# Substitutions in a nanobody against a pectinesterase inhibitor domain

The target is a pectinesterase inhibitor domain-containing protein from Pentapetalae.

Target sequence: MISIRLIRYNVTDTRCNVKILLKDKNLDPYVRRCLMDCFELYSDAITSIKLAMKSYNTKKFYDANIQISSIMDAATTCEDGFKEKDDVVSPLTKKNEITFQLSAVTLSVMNLIKNNV

Starting nanobody, numbered sequentially along the chain: EVQLVESGGGLVQPGGSLRLSCAASGVTSSSYRMGWFRQAPGKGREFVATHMSVFGIGRTNYADSVKGRFTISRDNAGNSVYLQMNSLRAEDTAVYYCLFREFDLSSFTTSPRYWGQGTQVTVSS

Predicted starting complex, target first:
């Protein structure tokens, strides 16, 4: 499924961007903490998408759902962290939205496949 | 309209335990994210733990600072989540807020974030 490959590209690209953003030694301490959390979340997401690709290719859709759902949760958790402090602007909003939307499409399609014989 | 009611906060000594509860009403979706954030004085809200359900399949996630000490769980009979907090430390002192958000996976959108009023947890000798 092409959406799974798009997730892999997007989560890899997002983690790279977080690493670049963390090189700024003048970051607000709250923003730095949020970016560190997002780096961990997206590092885990890269592992999850590799496992999901394997599970999907072997028709283990329950296991694939678990892995893709964790990626969707990573995106929402990363974005929510920035939005918990007033006047903090997330530098990752668009990338988190894309991760969420690709994950949601993938989960919806897998759920239809699982329920149809 | 989703409403959240938190309970279970209090004063506890370092190394002690507390169990927080969050009861949700008005929930309409089987796909949602529910969990806990906390806020220490003078700081922003910090992620603690989540339970997420997608097409009825659940998952949990934890902040590194609480892994191995905190456990999130769900009441199978209702729309309640719990946070078991063990081995509490002074840095865990905060107001703990329940968060709830529904997902619409057919339209790829989310509801607004719903927050509880908060429950105080104080860890002090």
């Amino acid at each position: 499924m092409i959406s799974i490959r798009l997730i892999r590209y997007n989560v890899t690209d997002t983690r790279c961007n977080v690493k670049i953003l963390l090189k700024d030694k003048n970051l607000d301490p709250y923003v730095r903490r949020c970016l560190m959390d997002c780096f961990e979340l997206y590092s885990d997401a890269i592992t999850s998408i590799k496992l999901a690709m394997k599970s999907y290719n072997t028709k283990k859709f329950y296991d694939a759902n678990i892995q893709i759902s964790s990626i969707m949760d990573a995106a929402t958790t990363c974005e929510d962290g920035f939005k918990e402090k007033d006047d903090v602007v997330s530098p990752l909003t668009k990338k988190n939205e894309i991760t969420f939307q690709l994950s949601a499409v993938t989960l919806s399609v897998m759920n239809l496949i699982k329920n149809n014989v | 309209e989703v409403q959240l009611v938190e309970s279970g906060g209090g004063l506890v000594q370092p190394g002690g335990s507390l169990r927080l509860s969050c009861a949700a009403s008005g929930v309409t979706s089987s796909s949602y994210r529910m969990g806990w954030f906390r806020q220490a004085p003078g700081k922003g809200r910090e992620f603690v733990a989540t339970h997420m359900s997608v097409f009825g399949i659940g998952r949990t996630n934890y902040a590194d600072s609480v892994k191995g000490r905190f456990t999130i769980s769900r009441d199978n009979a209702g729309n309640s989540v719990y946070l078991q907090m063990n081995s509490l430390r002074a840095e865990d002192t905060a107001v703990y807020y329940c968060l709830f958000r529904e997902f619409d996976l057919s339209s790829f959108t989310t509801s607004p974030r719903y927050w509880g009023q908060g429950t105080q947890v104080t860890v002090s000798s």

All structures here are modeled, so every effect on binding is a prediction rather than a measurement.

## Step 1: R33F

R33F, in CDR1, ranks about level with the starting design, which remains the reference. The binder's Arg33 forms salt bridges with the target's Asp73 and Asp80 and a hydrogen bond to its Thr77. Phenylalanine instead lies against Asp73, Thr76 and Thr77. Packing may offset the lost bonds, as may a new salt bridge from framework Glu46 to the target's own Arg33.

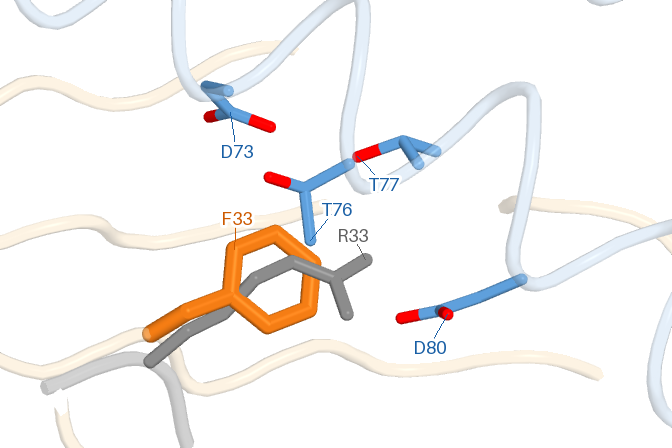
R33F beside the target's Asp73, Thr76, Thr77 and Asp80, with the old side chain gray, the new one orange and target residues blue. Each close-up shows one of several predicted models, with close polar atoms joined by dashes; some don't hold up in repeat predictions, and the text doesn't count them.

## Step 2: F55Y, R59I, L105Y

F55Y and R59I in CDR2, with L105Y in CDR3, are computed to be highly unfavorable. In the reference, Phe55 covers the target's Leu107, Ser108 and Asn111, Arg59 hydrogen-bonds to its Ile66 backbone, and Leu105 meets its Met72 and Ala104. Isoleucine cannot make that bond and tyrosine adds bulk, but the variant has no reliable pose to reveal the cause.

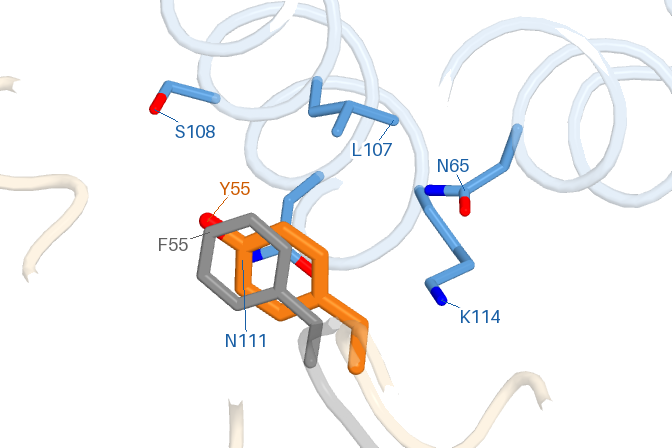
F55Y with the target's Leu107, Ser108 and Asn111.

## Step 3: S30D, V54I, F55L

S30D in CDR1, with V54I and F55L in CDR2, underperforms in silico. Binder position 30 makes no lasting contact either way, and Ile54 keeps valine's contacts with the target's Ser69 and Leu107. Leu55 reaches only Asn111 of phenylalanine's three partners, though the decline cannot be assigned to it alone.

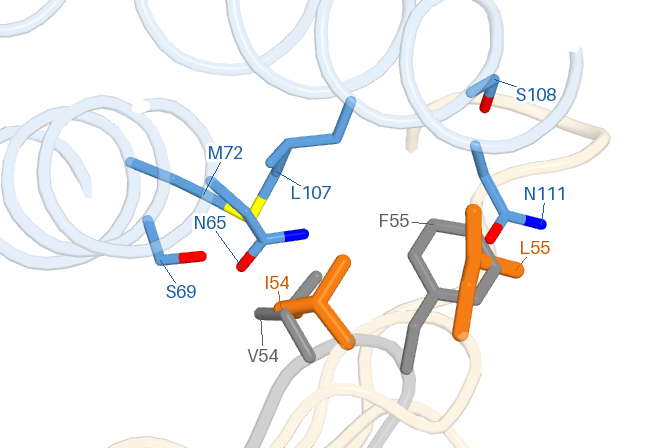
V54I and F55L near the target's Ser69, Leu107, Ser108 and Asn111.

## Step 4: I57L, F103S, L105D

I57L in CDR2, with F103S and L105D in CDR3, is predicted to destabilize the complex severely. The reference sets Ile57 against the target's Tyr62 and Asn65, Phe103 against its Met72 and Phe100, and Leu105 against Met72 and Ala104. No dependable pose emerges, plausibly because a small hydroxyl and a carboxylate suit this nonpolar patch poorly.

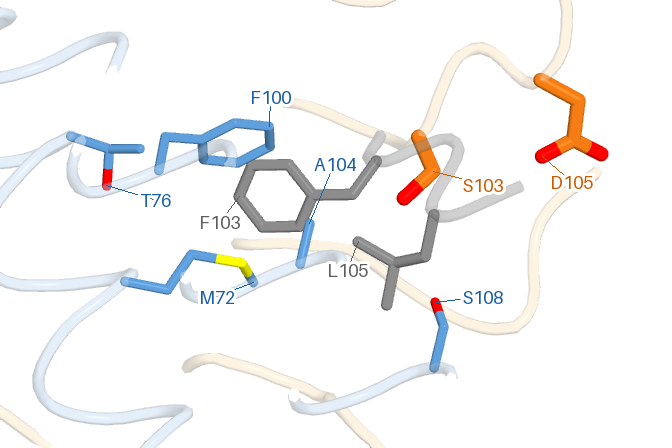
F103S and L105D, laid onto the reference pose, near the target's Met72, Phe100 and Ala104.

## Step 5: F55V, R59H, F103D

With F55V, R59H and F103D, the design ranks far lower. Its placement is uncertain, so new contacts cannot be read. Both CDR2 side chains become shorter, and Asp103 would bring a charge, costly to bury, to the target's Met72 and Phe100.

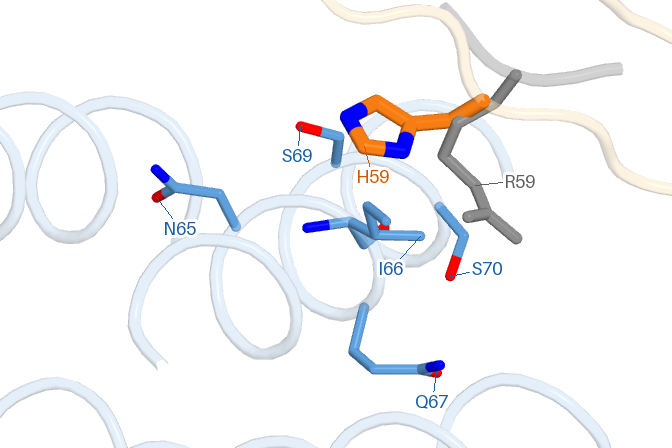
R59H beside the target's Ile66, Ser69 and Ser70.

## Step 6: R33H, F55A, T109V

R33H, F55A and the CDR3 substitution T109V yield what is expected to be a weaker binder. His33 hydrogen-bonds to the target's Asp73 and touches its Thr76, but lacks arginine's links to Thr77 and Asp80. Ala55 only grazes Asn111, and Val109 gives up threonine's faint contact with Phe100. These losses cannot be weighed separately.

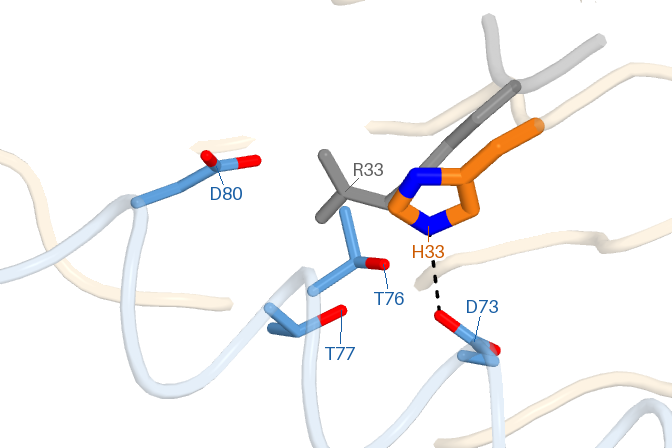
R33H with the target's Asp73, Thr76, Thr77 and Asp80.

## Step 7: R33S, I57H, T109L

The combination of R33S, I57H and T109L ranks lower. Serine is probably too short to span the target's Asp73 and Thr77, and histidine brings polarity to the binder's contact with Tyr62. The model settles on no trustworthy pose, leaving both explanations tentative.

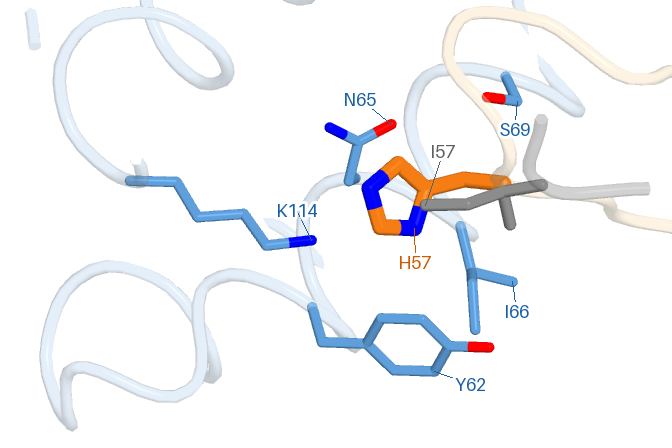
I57H near the target's Tyr62, Asn65 and Ile66.

## Step 8: F55Y, I57L, R101P

F55Y and I57L, now with R101P in CDR3, are computed to be unfavorable. The binder docks differently: Tyr55 moves to the target's Asp44 and hydrogen-bonds to its backbone, while Leu57 finds no regular partner. Pro101 merely brushes Asp73, forfeiting arginine's salt bridge with Asp80. Any of the three could drive the shift.

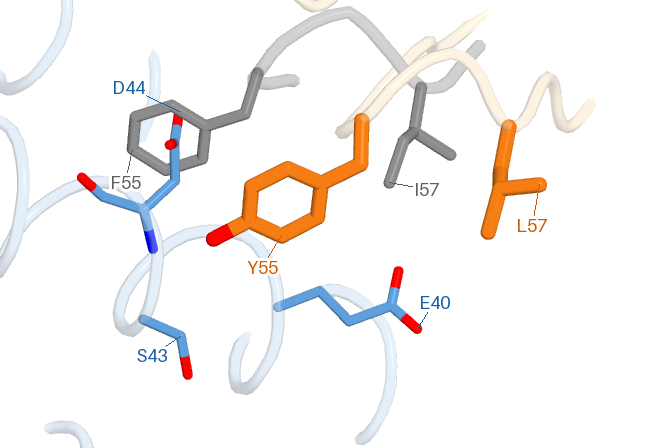
F55Y and I57L near the target's Glu40, Ser43 and Asp44, with the old binder laid onto the new pose.

## Step 9: S29F, F55L, T110L

S29F in CDR1, F55L, and T110L in CDR3 together underperform in silico. Binder position 29 stays clear of the target, Leu110 meets the target's Phe100 as threonine does, and Leu55 retains only Leu107. The binder's Met52 and Leu105 both leave Met72 while its Tyr32 arrives there, a rearrangement that may be costly.

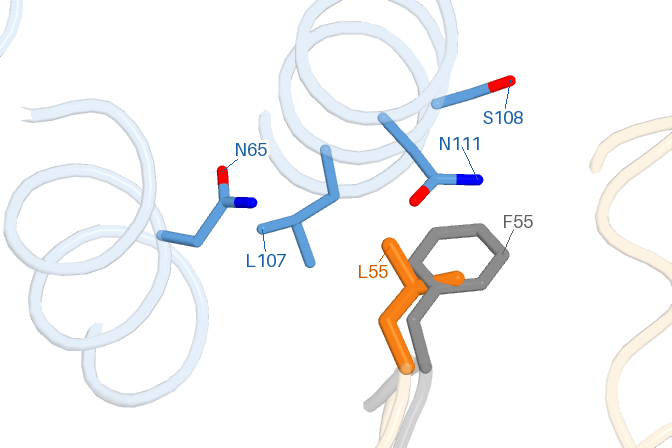
F55L beside the target's Leu107, Ser108 and Asn111.

## Step 10: F103P

F103P alone is predicted to destabilize the complex greatly. Proline removes the ring lying on the target's Met72 and Phe100 and constrains the CDR3 backbone, and no credible pose remains. Serine and aspartate here also accompany steep declines, suggesting that the large nonpolar side chain matters.

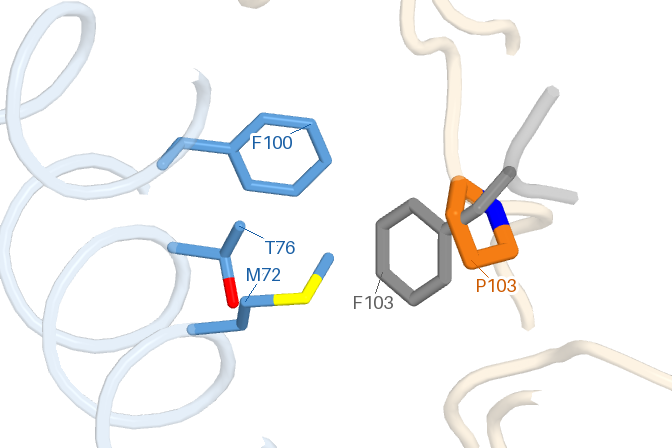
F103P with the target's Met72, Thr76 and Phe100.

## Step 11: S53G, F108L, T110L

S53G in CDR2, with F108L and T110L in CDR3, outperforms the reference in silico and replaces it. Binder position 53 has no persistent contact before or after. Leu108 preserves phenylalanine's packing on the target's Ala104 and Val105, while Leu110 extends from Phe100 to Thr76. That wider nonpolar contact may help, but T110L also appears in the lower-ranked step 9, so credit belongs to the set.

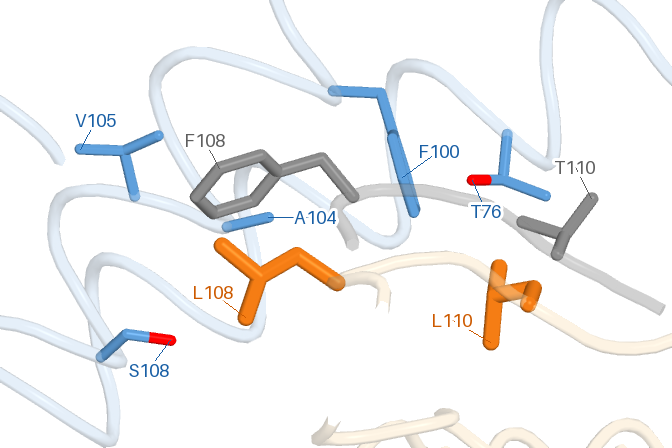
F108L and T110L against the target's Thr76, Phe100, Ala104 and Val105.

## Step 12: F55N, R59K, R101H

F55N, R59K and R101H are computed to be favorable and carry forward into the reference. Lys59 keeps the hydrogen bonds that arginine now makes to the target's Ser48 and Gln67. Asn55 lets go of Asn111, phenylalanine's only remaining partner, and His101 trades the Asp80 salt bridge for a light touch on Thr76. The binder's Thr50 gains packing on Thr77, but the contacts do not readily explain the improvement.

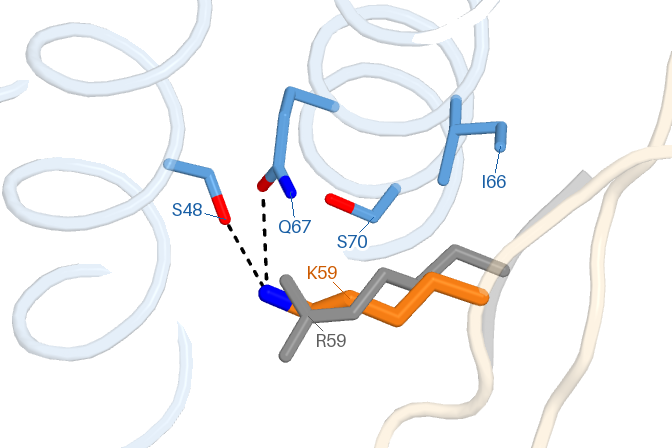
R59K with the target's Ser48, Ile66, Gln67 and Ser70.

## Step 13: G58S

G58S, in CDR2, ranks far lower. Gly58 skims the target's Ile66, whereas serine holds no contact. The binder's Asn55 picks up hydrogen bonds, but its Thr50 loses the target's Thr77 and its Phe47 loses Asp37. Such scattered changes suggest that glycine permits a loop shape or close approach that a side chain disturbs.

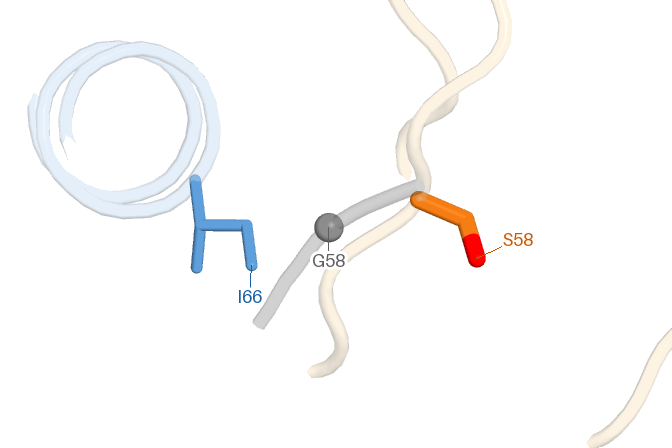
G58S beside the target's Ile66.

## Step 14: R33Q

R33Q is expected to give a stronger binder and becomes the reference. Glutamine drops the salt bridges but hydrogen-bonds to the target's Asp73 and Thr77 and still rests on Thr76. Reaching both partners with a neutral amide may be the advantage, since Phe33 bonds to neither and His33 to only one, although those are modeled in an earlier background.

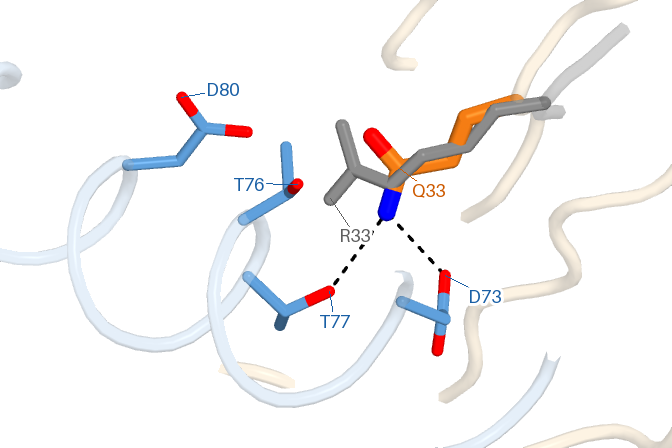
R33Q with the target's Asp73, Thr76, Thr77 and Asp80.

## Step 15: T50D, G58Y, L105F

T50D in CDR2, with G58Y and L105F, underperforms badly in silico. In the reference, Thr50 hydrogen-bonds to the target's Asp73 and Thr77, and Leu105 touches its Ala104 and Leu107. Asp50 could repel Asp73, Tyr58 replaces a sensitive glycine, and Phe105 may crowd the helix. Without a reliable pose, these remain inferences.

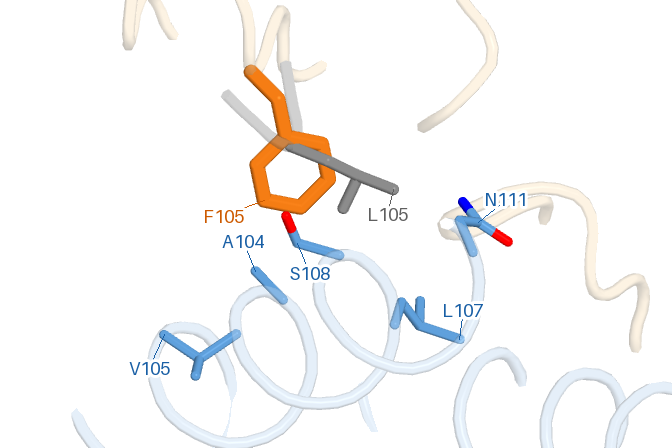
L105F, laid onto the reference pose, near the target's Ala104, Leu107 and Ser108.

## Step 16: L105M

L105M ranks essentially level and is not adopted. Methionine contacts the target's Ser108 in place of Ala104 and Leu107, while the binder's Val54 takes up Leu107. A flexible nonpolar chain appears to be tolerated here.

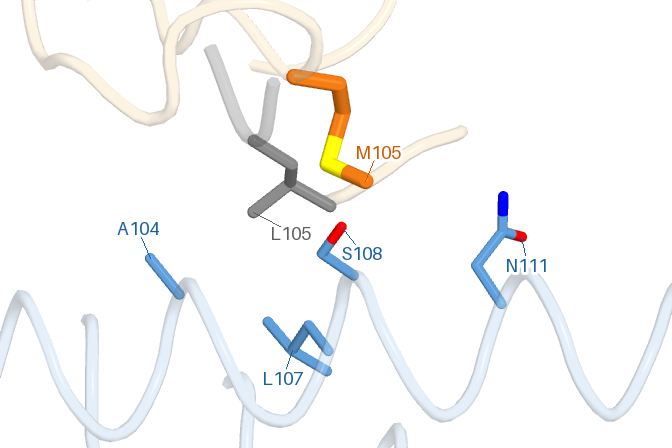
L105M near the target's Ala104, Leu107 and Ser108.

## What the target asks of a binder

The best design, from step 14, ranks far above the start and has a confidently predicted interface. It carries R33Q, S53G, F55N, R59K, R101H, F108L and T110L.

Final sequence: EVQLVESGGGLVQPGGSLRLSCAASGVTSSSYQMGWFRQAPGKGREFVATHMGVNGIGKTNYADSVKGRFTISRDNAGNSVYLQMNSLRAEDTAVYYCLFHEFDLSSLTLSPRYWGQGTQVTVSS

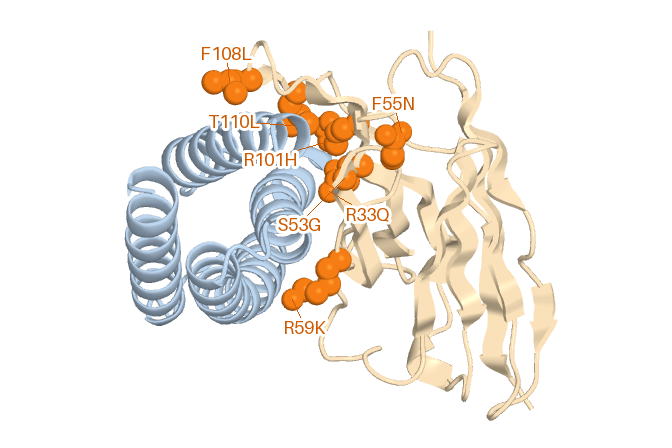
The final complex, with the target pale blue, the binder pale orange and the substituted side chains as orange spheres.

The predictions favor nonpolar CDR3 side chains over the target's Met72, Phe100, Ala104, Val105 and Leu107: phenylalanine at binder position 103, leucine or methionine at 105, and leucines at 108 and 110.

At the target's Asp73 and Thr77, they favor neutral hydrogen bonding, supplied by the binder's Gln33 and Thr50. Nearby, His101 hydrogen-bonds to the target's Asp80 in the final model, and Arg113 forms a salt bridge with it. In CDR2, Lys59 provides a long polar chain for the target's Ser48 and Gln67, and Ile57 a nonpolar one for its Tyr62. Position 55 need not stay aromatic.

The clearest changes to avoid are proline at binder position 103 and serine in place of Gly58. Less certainly, because they are tested only in combinations, the predictions disfavor polar residues at 103, aspartate at 50, tyrosine at 58, and charged or aromatic residues at 105.